Client: My target is ClpS, the adapter protein of the ATP-dependent Clp protease, from Actinomycetes.

Target sequence: MTTPVATEQTQVEPAGAEVGAEDSPWQTVVWNDPVNLMSYVTYVFQKLFGYSRDHATKLMLDVHHKGRATVSSGSREKVEADVTRLHAAGLWATMEKA

Starting minibinder: QNSRILTEEEFIEFIKEFYRNSGNLEQVIGMMNLLVEDAEDEEEAEEILEEAFELLGFSEEQKERFRRHRRRVRRALRRRR

Predicted complex (target, then binder):
Amino acid sequence: MTTPVATEQTQVEPAGAEVGAEDSPWQTVVWNDPVNLMSYVTYVFQKLFGYSRDHATKLMLDVHHKGRATVSSGSREKVEADVTRLHAAGLWATMEKA
Amino acid sequence: QNSRILTEEEFIEFIKEFYRNSGNLEQVIGMMNLLVEDAEDEEEAEEILEEAFELLGFSEEQKERFRRHRRRVRRALRRRR
């Protein structure tokens, strides 16, 4: 008896998942929280995601003025980690399907 | 408003001023986690934390609250591997 487990395909064949950023199934959302200073929120986005100052500032302004902003996207695992790091930094964050 | 990147020392001073003005330990704990985000290993993280604890005047109870929070965060991030 032989077990050809080594010849099985990997368990995933995601259509479009490797194409581009717009096919990211999950989004990380940060919500406005009046306790957090705007300069701190901008700093968090730069520190955690490596964004430029201008990009992080735009996201922070969206959070402040529009109440929320999508700050990252990707696989479920990536976005779960991003949400965990944002929570650890004291920000109000959730994940949602795109 | 201040949008420039803060140095480590500037960030610790920011945390100290924030804590003195607000008394919000929960938020300070969040800021402390961010302080060690770029540490390359646990030894570096501990060096940064011990300096921050001293400068912020953390009691042993506050240090333990932070370390419990940090262990929870690290466990959540570690499950991949």

What is the site like?

Consultant: It is a mostly helical surface with adjoining loops, mixing aromatic, aliphatic and charged side chains. All structures and outcomes here are computed rather than measured, so real binding may differ. Each trial modifies the best design so far, the incumbent, and is compared with it.

Client: Binder Q27 hydrogen-bonds to target N36, and binder L34 rests against target Y40, Y43, V44, K47 and L48. Does Q27→K/L34→V enhance binding?

Consultant: Yes, it enhances predicted binding and becomes the incumbent. K27 keeps the N36 bond and adds, on the target, a D33 salt bridge, V35 contact and a G90 backbone bond. The smaller V34 touches target Y43, K47 and A89. Either substitution could be responsible.

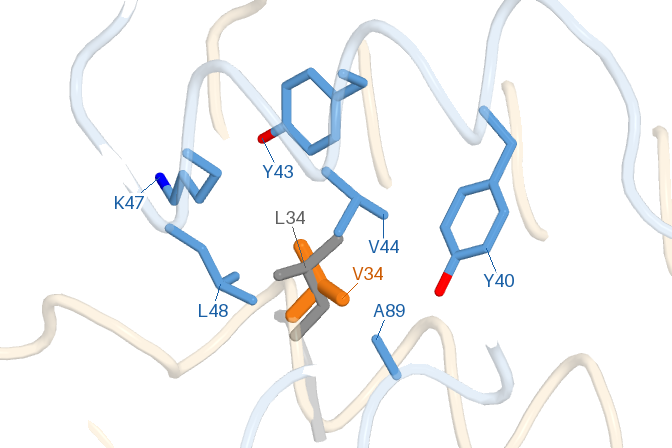
L34→V is shown near target Y43, K47 and A89, with the old side chain gray, the new orange and target residues blue. In every panel, a dashed line is a polar contact in that particular model; a bond that most other predictions lack is treated as absent in the text.

Client: Binder I5 contacts target Y43, Q46 and K47, while binder G30 grazes target Y40 and A88 through G90. Does I5→L/G30→A raise, lower or preserve binding?

Consultant: It raises computed binding, and both carry forward. L5 retains target Y43 and Q46, and A30 meets target A89, although some contacts disappear, including binder K27's salt bridge. Alanine may fill a small gap and steady its helix, but its effect is not isolated.

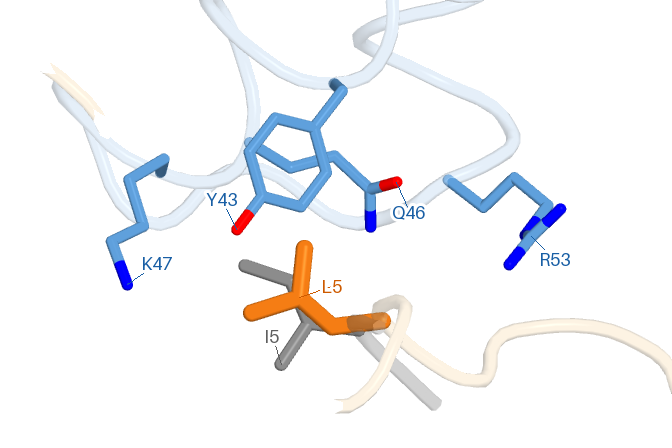
I5→L is shown with target Y43, Q46, K47 and R53.

Client: Binder M31 lies against target Y40, and binder A76 brushes target T84. How would you describe the impact of M31→Q/A76→V?

Consultant: Negative, the prediction says, so the incumbent stays. The binder sits differently, with Q31 touching target Y40 and hydrogen-bonding to target N36 and the L37 backbone. V76 has no lasting contact. The new bonds may not repay the cost of burying an amide.

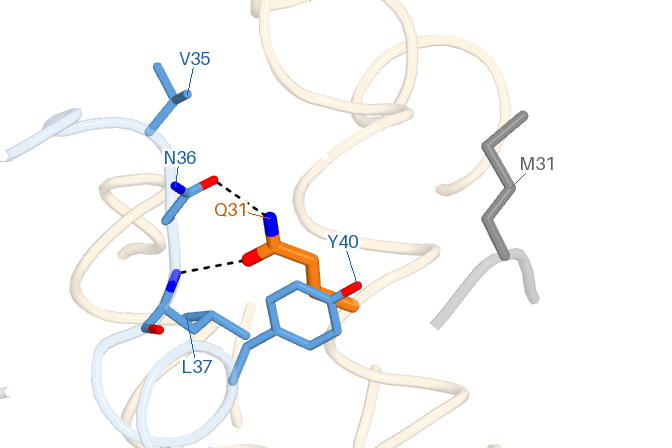
M31→Q is shown near target N36, L37 and Y40, with the old binder overlaid on the new pose.

Client: Binder K27 hydrogen-bonds to target N36 and the G90 backbone. Would the reversion K27→Q be affinity-maturing?

Consultant: Yes, predicted affinity matures, and it is kept. Q27 touches target V35 and bonds to target N36 and the A89 backbone. Binder H69 gains a bond to target A88's backbone, while binder N2 loses one to target R53. With the salt bridge already gone, a neutral amide may suit this spot better.

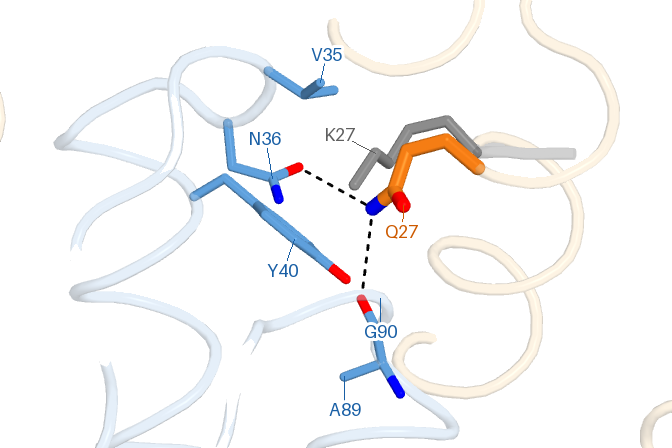
K27→Q is shown with target V35, N36, A89 and G90.

Client: Binder L5 touches target Y43 and Q46, and binder L77 covers target A81, T84 and R85. Does L5→Q/L77→S bind more tightly than the incumbent?

Consultant: No, it is predicted to bind far less tightly and is dropped. No reliable arrangement emerges. Replacing leucines with polar residues probably weakens hydrophobic packing at one or both patches.

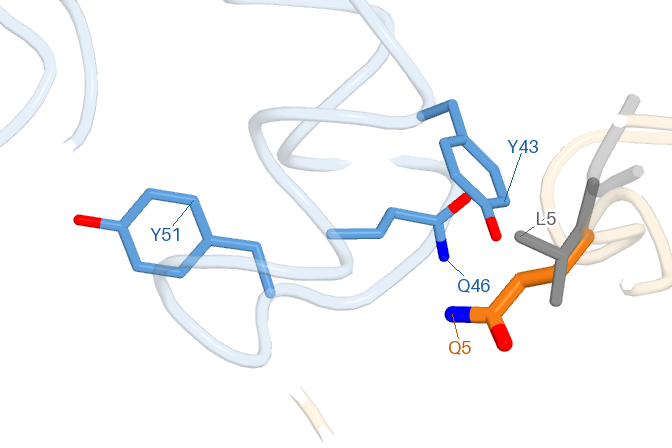
L5→Q is overlaid on the earlier pose beside target Y43, Q46 and Y51.

Client: Binder F58, in a loop, has no stable target contact. Is F58→W worth it?

Consultant: Probably not; binding is predicted to fall sharply, so F58 stays. W58 makes no stable contact either, and binder H69 loses its bond to target A88. The larger ring might disturb the binder's own packing.

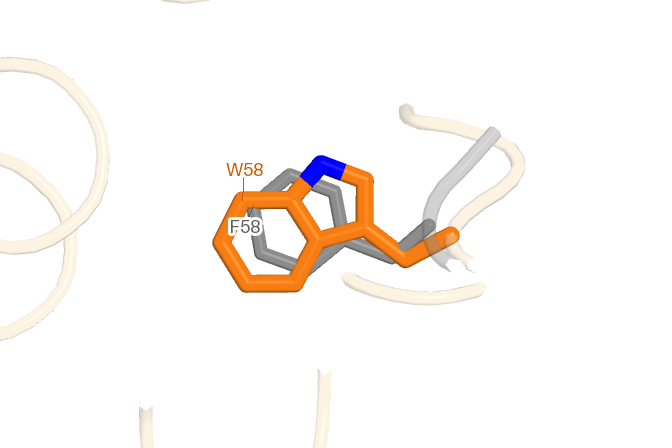
F58→W is shown with no target residue close enough to draw.

Client: Binder F18 contacts target V35, and binder A30 contacts target A89. Does F18→L/A30→M enhance binding?

Consultant: No, it greatly reduces predicted binding, leaving no dependable pose, and is discarded. Methionine may crowd a space suited to alanine, or the lost aromatic ring may matter.

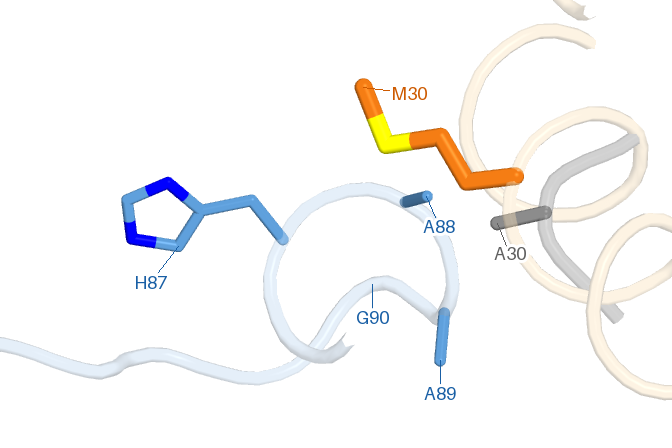
A30→M is shown with target H87, A88, A89 and G90.

Client: Binder S3 skims target R53 and T57, and binder D38 forms a salt bridge with target K47. Consider S3→N/D38→K. Does it raise, lower or preserve binding?

Consultant: It lowers modelled binding steeply, so neither is kept. N3 only grazes target Q46 and R53. K38 still touches target K47, but the bridge is gone, and repulsion between the lysines is a plausible cause.

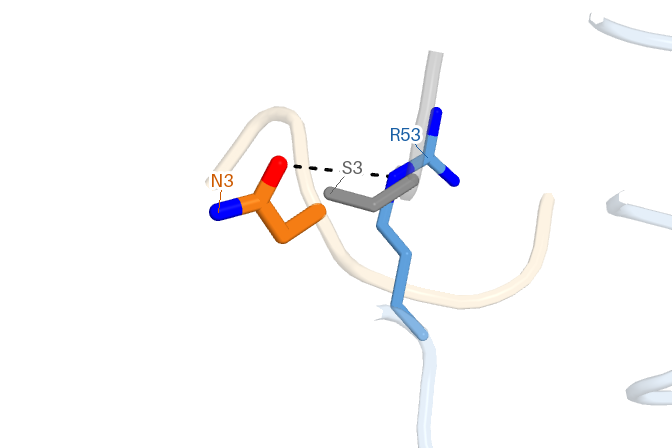
S3→N is shown near target R53, with the old binder overlaid on the new pose.

Client: Binder L6 leans on target Y43. What is the impact of L6→K?

Consultant: Negligible, as predicted, and the incumbent stands. K6 has no persistent contact, while binder R80 gains a salt bridge to target E80. These may offset each other, or the leucine contact may matter little.

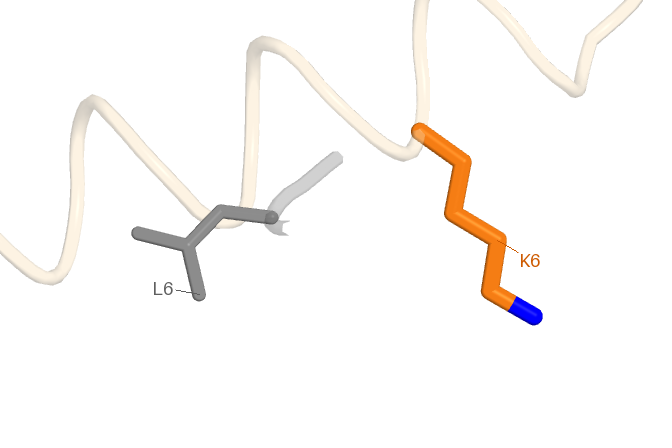
L6→K is shown with the old binder overlaid on the new pose and no target residue nearby.

Client: Binder D38 pairs with target K47, and binder A76 lightly touches target T84. Would D38→N/A76→L mature affinity?

Consultant: No, it severely erodes predicted affinity and is rejected. The binder's placement becomes uncertain. Neutralizing the aspartate probably costs the salt bridge, though leucine's bulk could also hurt.

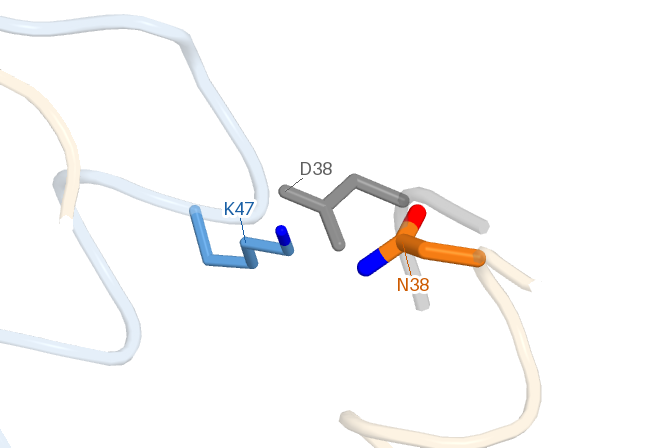
D38→N is shown with target K47.

Client: Binder Q27 engages target V35, N36 and A89, and binder H69 bonds to target A88's backbone. Does Q27→E/H69→E bind more tightly than the incumbent?

Consultant: No, far less tightly by prediction, with no trustworthy pose, so the incumbent remains. Glutamate cannot donate hydrogen bonds to backbone carbonyls, which may matter at either position.

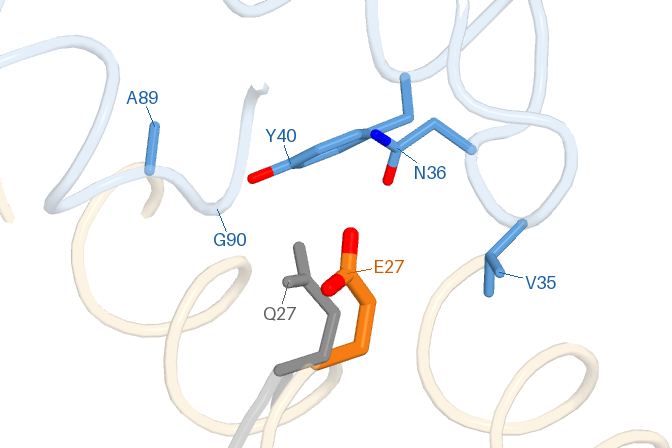
Q27→E is shown with target V35, N36 and A89.

Client: Binder L6 touches target Y43, and binder D38 bridges to target K47. I'm thinking about L6→M/D38→E. Worth it?

Consultant: Not for binding; little change is expected, and neither is adopted. M6 keeps the tyrosine contact and E38 the salt bridge, suggesting that charge matters more than length at 38.

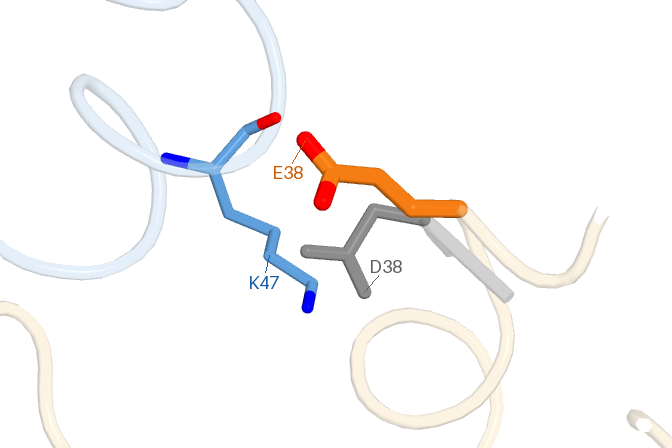
D38→E is shown with target K47.

Client: Binder R4 has no lasting target contact. Does R4→D enhance binding?

Consultant: Yes, it enhances computed binding and joins the incumbent. D4's backbone hydrogen-bonds to target Q46, and D4 also rests against target R53 and bonds to its backbone. A short acidic residue probably approaches that arginine more easily than another arginine can.

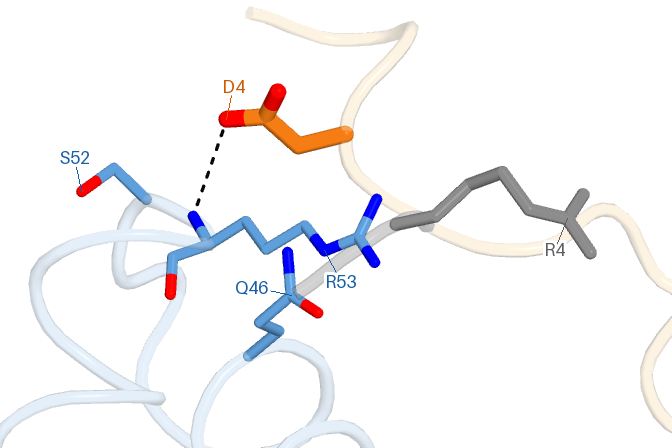
R4→D is shown near target Q46, S52 and R53, with the old binder overlaid on the new pose.

Client: Binder M31 sits against target Y40. Does M31→Q alone raise, lower or preserve binding?

Consultant: It lowers predicted binding greatly, with no convincing pose, so methionine stays. This isolates the substitution and suggests that the tyrosine ring needs a nonpolar partner here.

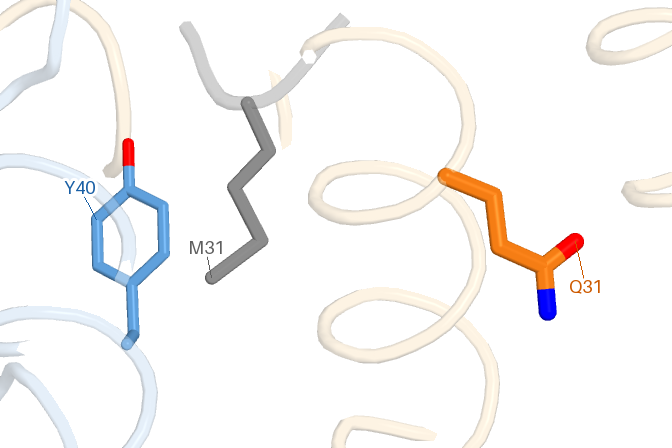
M31→Q is overlaid on the earlier pose beside target Y40.

Client: Binder L6 still contacts target Y43. How would you describe the impact of L6→P?

Consultant: Most likely negligible for predicted binding, so leucine remains. P6 keeps that contact, and binder L35's backbone gains a bond to target K47. This loop position seems tolerant.

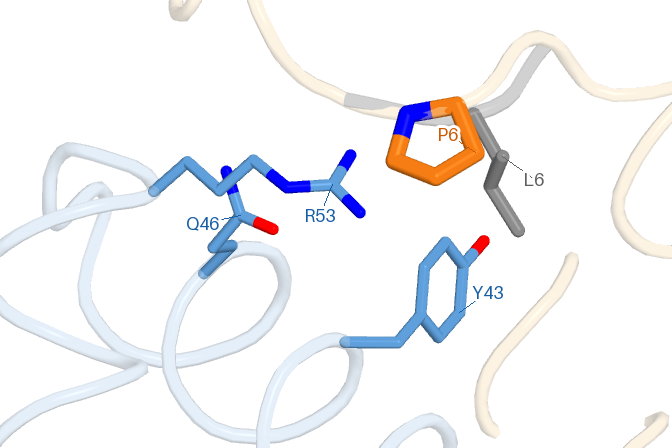
L6→P is shown with target Y43, Q46 and R53.

Client: Neither E8 nor A39 of the binder consistently touches the target. Would E8→D/A39→E be affinity-maturing?

Consultant: Yes, modelled affinity matures, and both carry forward. D8 just brushes target K47, and E39 has no stable contact. Binder V34 gains target V44, and binder L35's backbone bonds to target K47. Extra negative charge near that lysine may help, but the substituted residues' own contacts do not explain the gain.

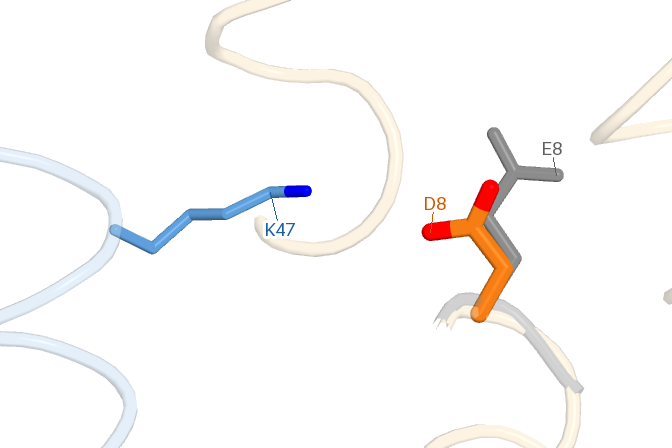
E8→D is shown with target K47.

Client: Which design is best overall?

Consultant: This last incumbent, carrying R4→D/I5→L/E8→D/G30→A/L34→V/A39→E. It is predicted to bind far better than the start, with a confidently modelled interface.

Final sequence: QNSDLLTDEEFIEFIKEFYRNSGNLEQVIAMMNVLVEDEEDEEEAEEILEEAFELLGFSEEQKERFRRHRRRVRRALRRRR

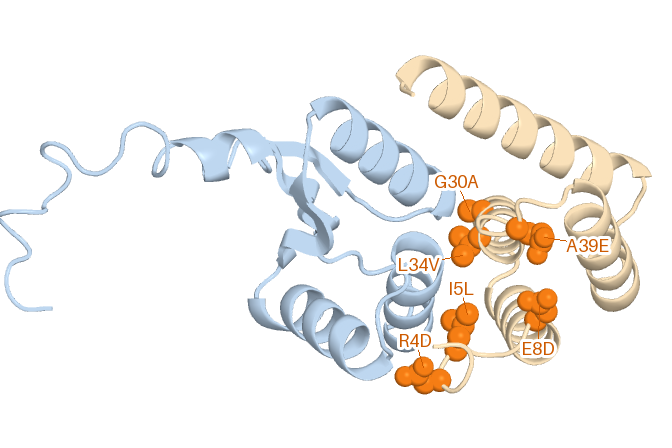
The final complex shows the target in pale blue, the binder in pale orange and side chains changed from the start as orange spheres.

Client: What does this target want from a binder?

Consultant: The predictions favor a hydrophobic center, with binder L5, F11, F14, M31 and V34 around target Y40 and Y43, and a small A30 against target A89. Binder V73 and L77 extend the nonpolar packing along the target helix bearing A81 and A88.

Around that, they favor acidic binder residues facing target bases: D4 by R53, E37 by R85, and aspartate or glutamate at 38 by K47. Binder positions 27 and 69 appear to suit hydrogen-bond donors, with glutamine preferred to lysine at 27, while position 6 is forgiving.

They disfavor glutamine at binder 31 and tryptophan at 58. On the weaker evidence of paired substitutions, they also discourage polar residues at 5 and 77, bulk at 30 or 76, losing F18, acids at 27 and 69, and removing the negative charge at 38.